The target is a bacterial DUF3024 domain-containing protein: MGFSEFEIKRYQMILDDFMESKRPPVEIRDELDIAYRIENQSVVIFEIRPEFQNPSSKIEIEVAKTTYVRTKNKWKLFWMRRDLKWHSYEPDLFSDSIEEVLSVIDKDENGCFWG

The starting design is a 69-residue minibinder: DAERRRWLRRIDALLAEARRFPPAGVRDIIRALQRIRRFLAGGGRAEPQFMRKLLRWQRSFLDEPRRRQ

Predicted structure:
Amino acid sequence: MGFSEFEIKRYQMILDDFMESKRPPVEIRDELDIAYRIENQSVVIFEIRPEFQNPSSKIEIEVAKTTYVRTKNKWKLFWMRRDLKWHSYEPDLFSDSIEEVLSVIDKDENGCFWG
Amino acid sequence: DAERRRWLRRIDALLAEARRFPPAGVRDIIRALQRIRRFLAGGGRAEPQFMRKLLRWQRSFLDEPRRRQ
């Protein structure tokens, strides 16, 4: 069960604004960029960078995932650890809004999302 | 500013180190470093966390044993 069309458009507007402020300048995007995707009731934020062995090819490195939990009306936050698994982001596990989750990801007070 | 100058010095150090290797092994690293350098030297700005990550990657590429052969 995923988001409605209205929910998707609303979240896309919020996420696009976040990306506008967070994406690196266009001049260095070939070396590092960021993007998002909406999957079911989750938003995944990832980095895009050249593949180590084949720089003409790009790879996506997942950084953050937030899942809307409808029964709680809250957003649960996960981060990607070196074991390549999603782990609950214990410092701020739940937020009341997608905007609040994005603020937590942006601030990255513990260095878990951006390094 | 001071932060941009620090990034430029790190890039120049990496370029100098990269140029000691066979060109075929470091061509893409040098191109990437030169692009980032030109952006910063022209007054460009990026968030420090992205700059640290970019330079860490280039350091990683340069430290890869394959590059040294």

The site combines nonpolar and charged surfaces. Target residues P24, P25, I28, L32, I34 and W114 offer hydrophobic contact, alongside acidic E27, D30, E31 and E47 and basic K22 and R49. A target loop running through F52 to P55 extends the site. The binder meets these surfaces with helices 2 and 3 and the loop between them.

All structures and effects on binding described here come from calculation rather than experiment. Each candidate is compared with the current lead, the best design up to that point.

## Candidate 1: A46I

With A46I, computed binding goes up sharply. In the binder's connecting loop, alanine rests against target P25, whereas isoleucine packs against target I28. The larger, branched side chain probably covers hydrophobic surface that a methyl group cannot reach. This candidate becomes the current lead.

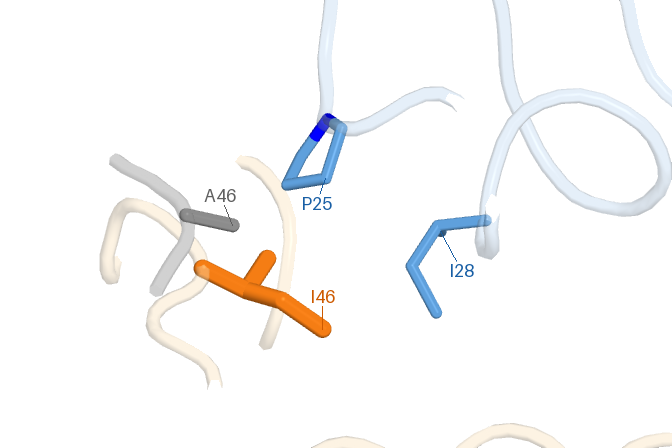
A46I beside target P25 and I28, with the old side chain in gray, the new one in orange and target residues in blue. In every panel, a dashed line is a polar contact in that particular model; the discussion ignores those that don't recur across predictions.

## Candidate 2: F39W

F39W ranks lower than the current lead. Either ring on helix 2 lies against target P25, E27 and I28, so the larger indole finds no new partner. Elsewhere, binder R66 gains contact with target Q53. These contacts do not explain the decline, and F39 stays.

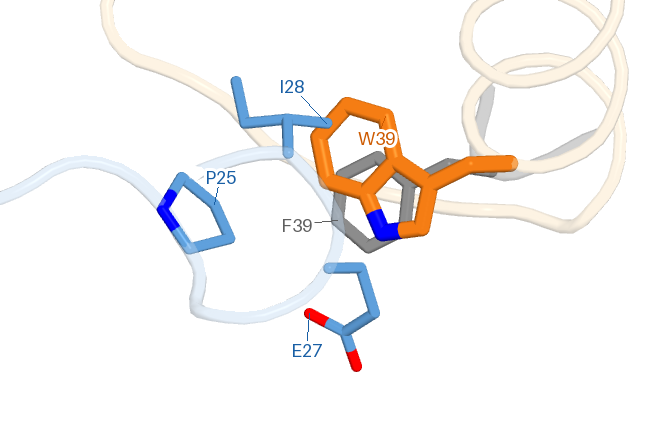
F39W with target P25, E27 and I28.

## Candidate 3: L54Y

The predicted effect of L54Y is strongly negative. Leucine on helix 3 sits against target I28, E31 and L32, while the tyrosine variant cannot be placed reliably. A long, rigid ring with a polar tip may fit poorly in the space that leucine occupies.

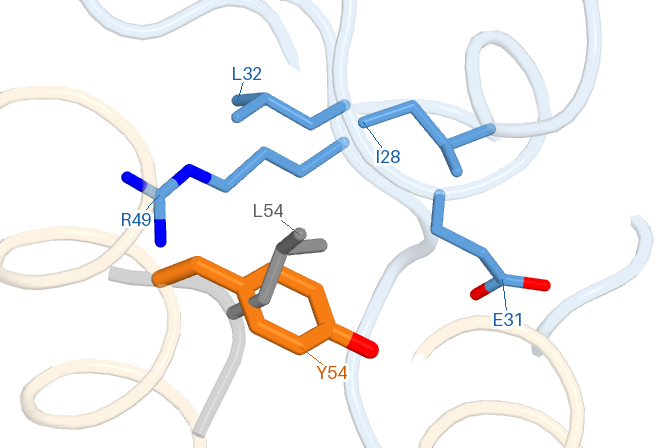
L54Y with target I28, E31, L32 and R49.

## Candidate 4: L54S

L54S is heavily disfavored by the calculation. Its bound arrangement is also uncertain, but a small, polar serine would presumably give up much of leucine's packing with target I28 and L32. Taken with L54Y, this suggests that both size and hydrophobic character matter here. The lead keeps L54.

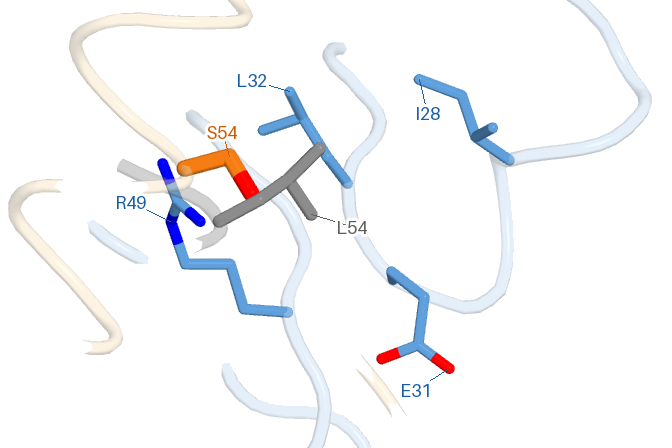
L54S with target I28, E31, L32 and R49.

## Candidate 5: F61K

F61K leaves predicted affinity about the same. Lysine on helix 3 still touches target F52, plausibly through its methylene groups, so this contact does not require a ring. Hydrogen bonds appear from binder Q49 to target K22 and from the backbone of binder K53 to target R49, without net benefit. The mutation is not kept.

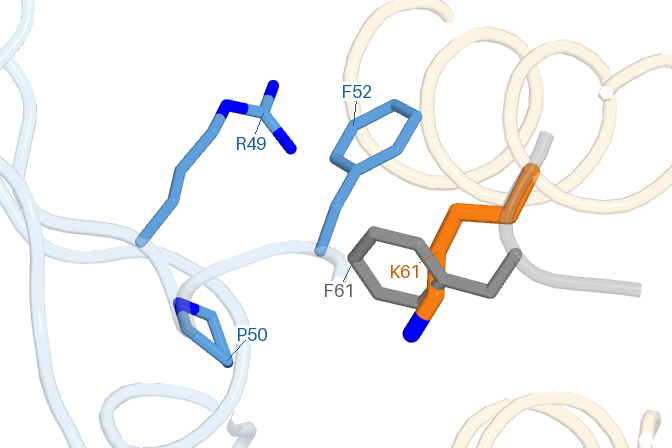
F61K near target R49, P50 and F52.

## Candidate 6: A32V

A32V ranks roughly level with the current lead. Alanine and valine on helix 2 both lean on target E31. The added methyl groups seem to be accommodated but reach nothing new, and alanine remains.

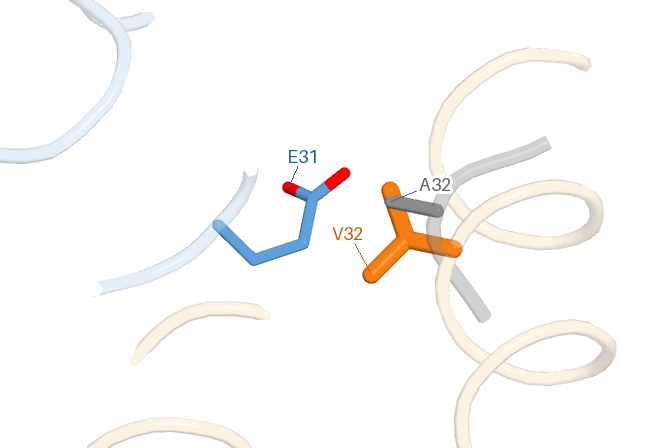
A32V beside target E31.

## Candidate 7: A32L

Computed binding goes down steeply with A32L. Leucine still meets target E31, but binder L54 loses its contact with that residue, and binder D28 parts from target P55. Since valine is tolerated, the likely problem is leucine's longer reach, which may push the neighboring surfaces apart.

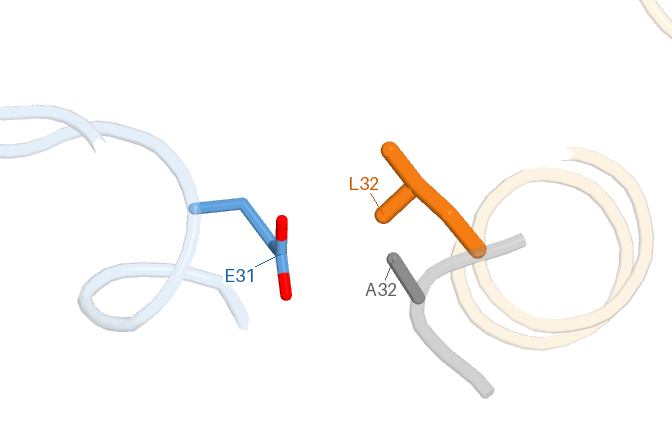
A32L beside target E31.

## Candidate 8: W57E

The predicted effect of W57E is essentially neutral. Tryptophan on helix 3 packs against target L32 and R49. Glutamate gives up the former but adds a salt bridge to the latter, while binder R67 picks up target F52. Charge pairing may compensate for the lost hydrophobic surface. The lead retains W57.

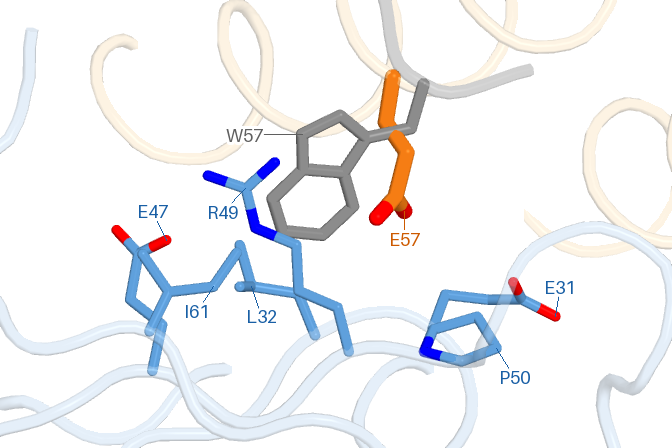
W57E among target E31, L32, E47, R49, P50 and I61.

## Candidate 9: K53Y

K53Y ranks far lower than the current lead. Lysine on helix 3 lies along target W114 and E47 and forms a salt bridge with the glutamate. The tyrosine variant yields no dependable bound structure. Loss of the positive charge is a reasonable explanation, though the bulk of the ring may contribute.

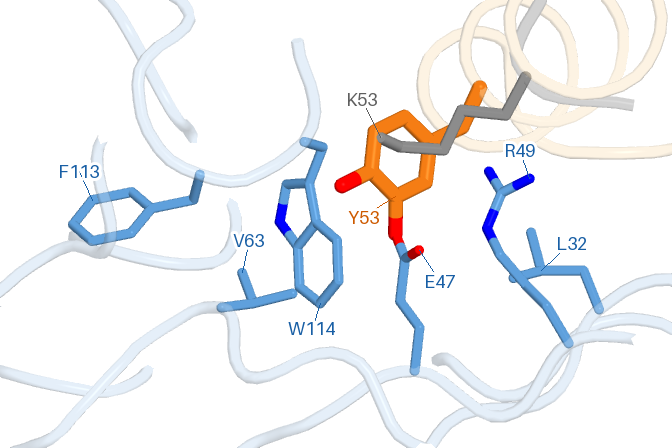
K53Y with nearby target residues, including L32, E47, R49 and W114.

## Candidate 10: R68T

With R68T, computed binding hardly moves. Arginine near the end of helix 3 only grazes target F52 and Q53, and threonine makes no lasting contact. There appears to be little interaction to lose, and the lead is unchanged.

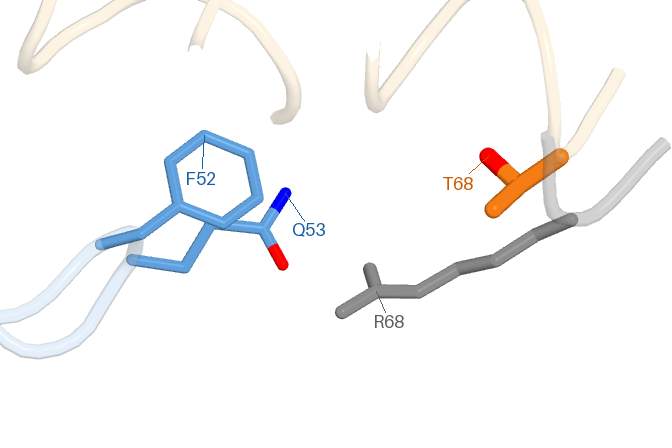
R68T near target F52 and Q53.

## Candidate 11: P65V

Predicted affinity is higher with P65V. Proline has no consistent partner on the target, whereas valine packs against target F52. Binder R68 also settles against that ring, and binder W57 reaches target I61. Proline lacks the amide hydrogen used in helical hydrogen bonding, so its replacement may regularize helix 3 as well as add a nonpolar contact. V65 joins I46 in the current lead.

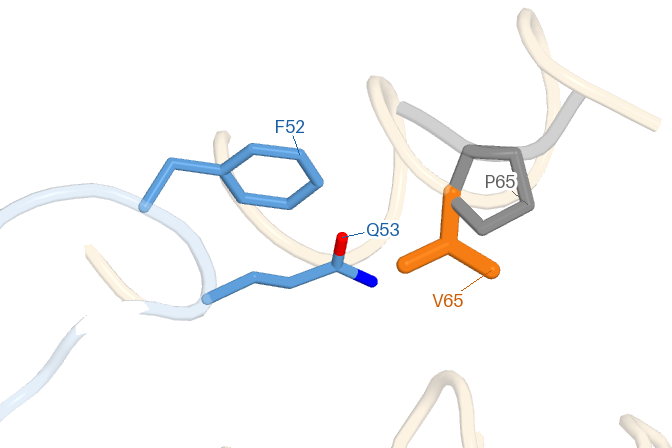
P65V near target F52 and Q53.

## Candidate 12: F39L

F39L makes little difference to the ranking. Leucine keeps target P25 and E27 but loses target I28, as does binder L54. Meanwhile, binder R35 gains packing against target E27 and I28, which may offset the losses. An aromatic ring seems dispensable here, although the lead keeps F39.

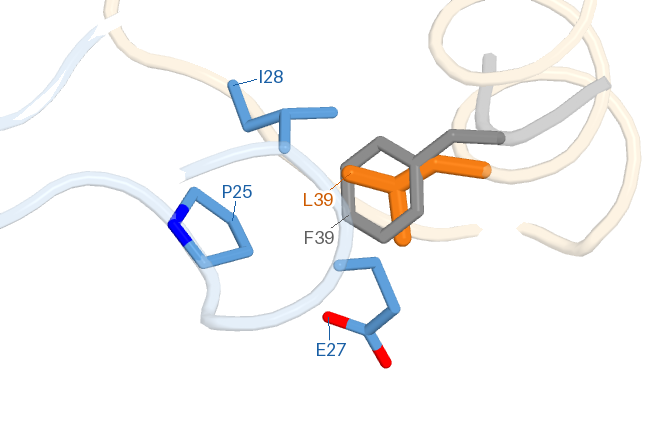
F39L with target P25, E27 and I28.

## Candidate 13: F61D

F61D is favored by the calculation. Aspartate preserves the contact with target F52 and adds a salt bridge to target R49, although binder I46 loses a contact that it makes with target P25 in the preceding lead. Lysine at position 61 also touches target F52, yet brings no gain in an earlier lead, which points to the negative charge as the useful feature. D61 is carried forward with I46 and V65.

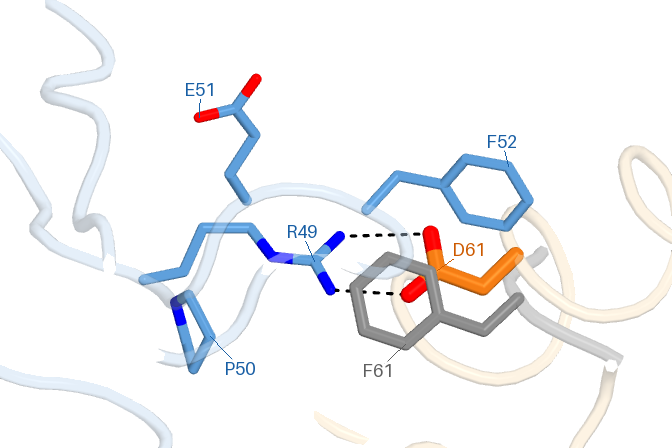
F61D near target R49, P50, E51 and F52.

## Candidate 14: K53Y

Made in the updated lead, K53Y again gives much lower predicted affinity. This time tyrosine has a defined position, touching target E47 and forming a hydrogen bond to it. Gone are lysine's salt bridge and its packing against target L32 and W114, and binder F50 loses target K22. A neutral hydrogen bond appears to be a poor substitute for lysine's combination of charged tip and flexible hydrocarbon stem.

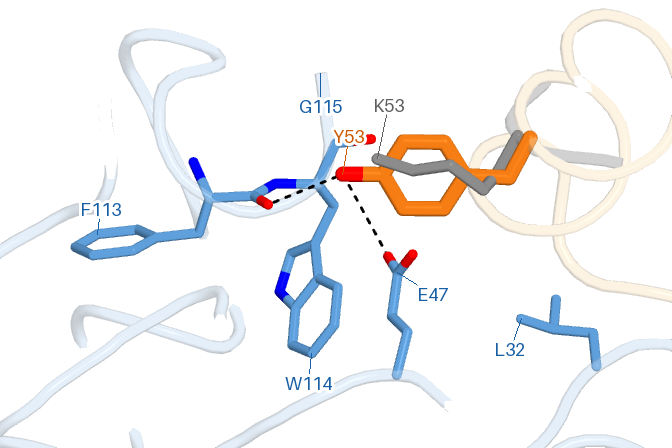
K53Y among target L32, E47, F113, W114 and G115.

## Candidate 15: R68I

R68I is neither favored nor disfavored by the calculation. Both side chains rest against target F52, suggesting that this contact needs no charge. Binder I46 regains target P25, and binder E47 touches target K22, with no evident advantage. R68 stays.

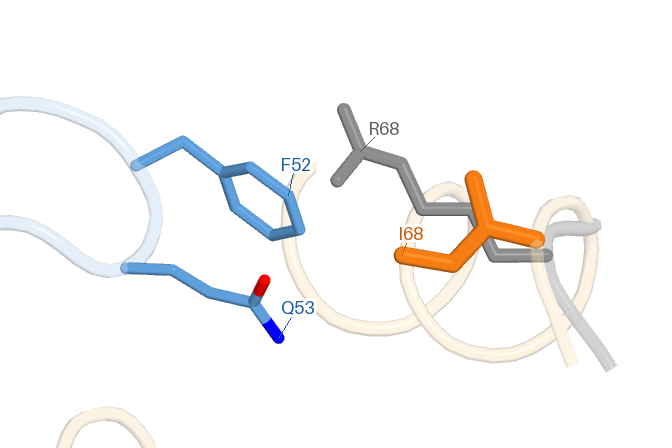
R68I near target F52 and Q53.

## Candidate 16: L54W

L54W has a negative predicted effect. Tryptophan keeps target E31 and L32 and adds a hydrogen bond to the glutamate, but no longer meets target I28. Around it, binder I36 gains target I28 and E31, and binder R35 forms a hydrogen bond to the backbone of target E27.

In exchange, target E31 loses its salt bridge with binder R35 and its packing with binder A32, and binder F50 separates from target W114. The indole seems to fit only by disturbing its neighbors, so leucine is retained.

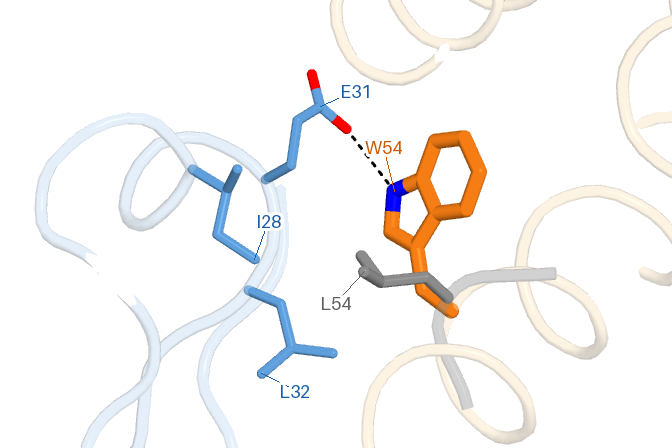
L54W with target I28, E31 and L32.

## Candidate 17: D28H

Computed binding holds about steady with D28H. Aspartate on helix 2 touches target P55. Histidine extends that contact to target F52 and Q53 and forms a hydrogen bond to the latter's backbone. Why the broader contact brings no gain is unclear, and the mutation is not adopted.

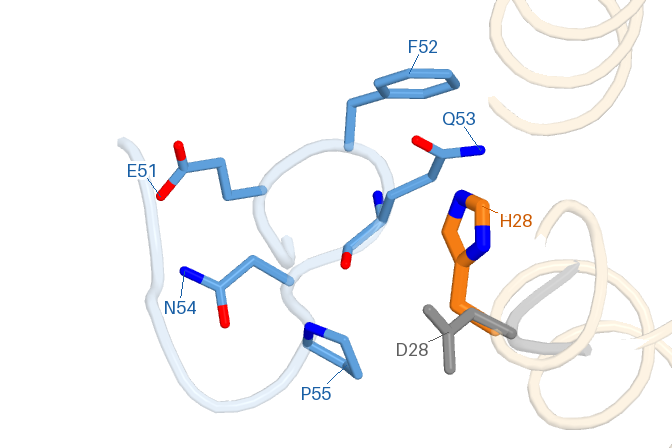
D28H beside target E51, F52, Q53, N54 and P55.

## Candidate 18: Q49S

Q49S ranks about even with the current lead. Glutamine on helix 3 lies against target W114, which the shorter serine only brushes. Binder R56 also loses its hydrogen bond to the backbone of target G115. Neither interaction appears to contribute much, and the lead keeps Q49.

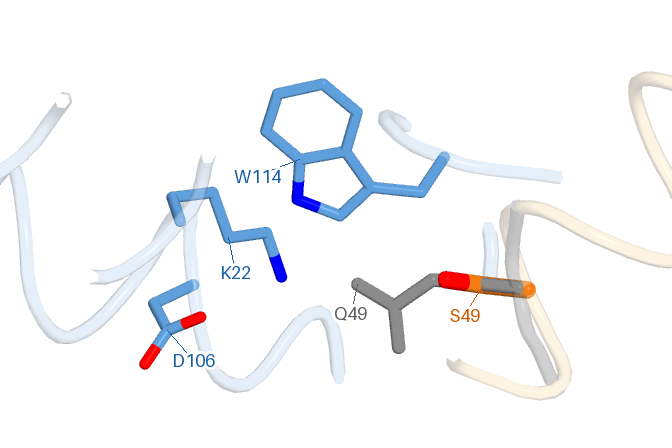
Q49S near target K22, D106 and W114.

## Candidate 19: R35K

Predicted affinity is much the same with R35K. From helix 2, either side chain forms salt bridges with target D30 and E31. This acidic pair seems to accept a positive charge in either form, and R35 remains.

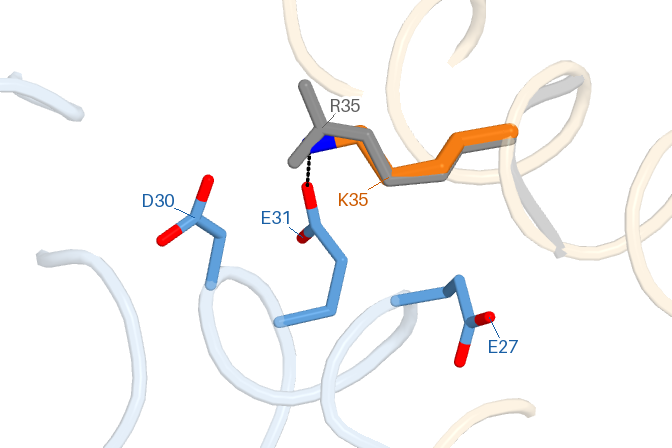
R35K near target E27, D30 and E31.

## The resulting design and its site

The best design overall combines A46I, P65V and F61D. It ranks far higher than the start, and its interface is predicted with confidence.

Its sequence is: DAERRRWLRRIDALLAEARRFPPAGVRDIIRALQRIRRFLAGGGRIEPQFMRKLLRWQRSDLDEVRRRQ

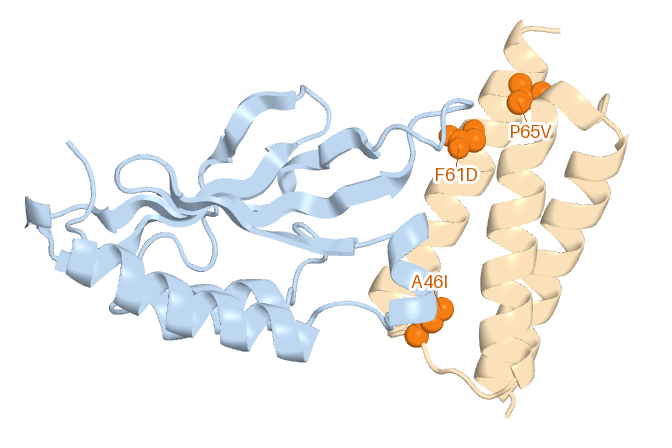
The final complex, with the target in pale blue, the binder in pale orange and side chains that differ from the start as orange spheres.

The predictions favor a closely fitted hydrophobic center. Binder position 46 benefits from isoleucine against target I28, and position 54 prefers leucine against target I28, E31 and L32 over every replacement tried. Binder F50 spans target K22, P24, L32, I34 and W114, although no mutation tests its importance. Phenylalanine or leucine serves at position 39, and a small residue, alanine or valine, at position 32. Farther along the binder, valine is preferred to proline at position 65, opposite target F52.

Around this center, the calculation favors complementary charge: lysine at binder position 53 for target E47 and W114, and aspartate at 61 for target R49. Either arginine or lysine at 35 pairs with target D30 and E31. Binder positions 28, 49, 57 and 68 tolerate the replacements tried.

The changes to avoid, by these predictions, are leucine at binder position 32, tryptophan at 39, tyrosine at 53, and serine or a large aromatic residue at 54. In these models, a new hydrogen bond does not make up for disrupting the central packing and its neighboring salt bridges.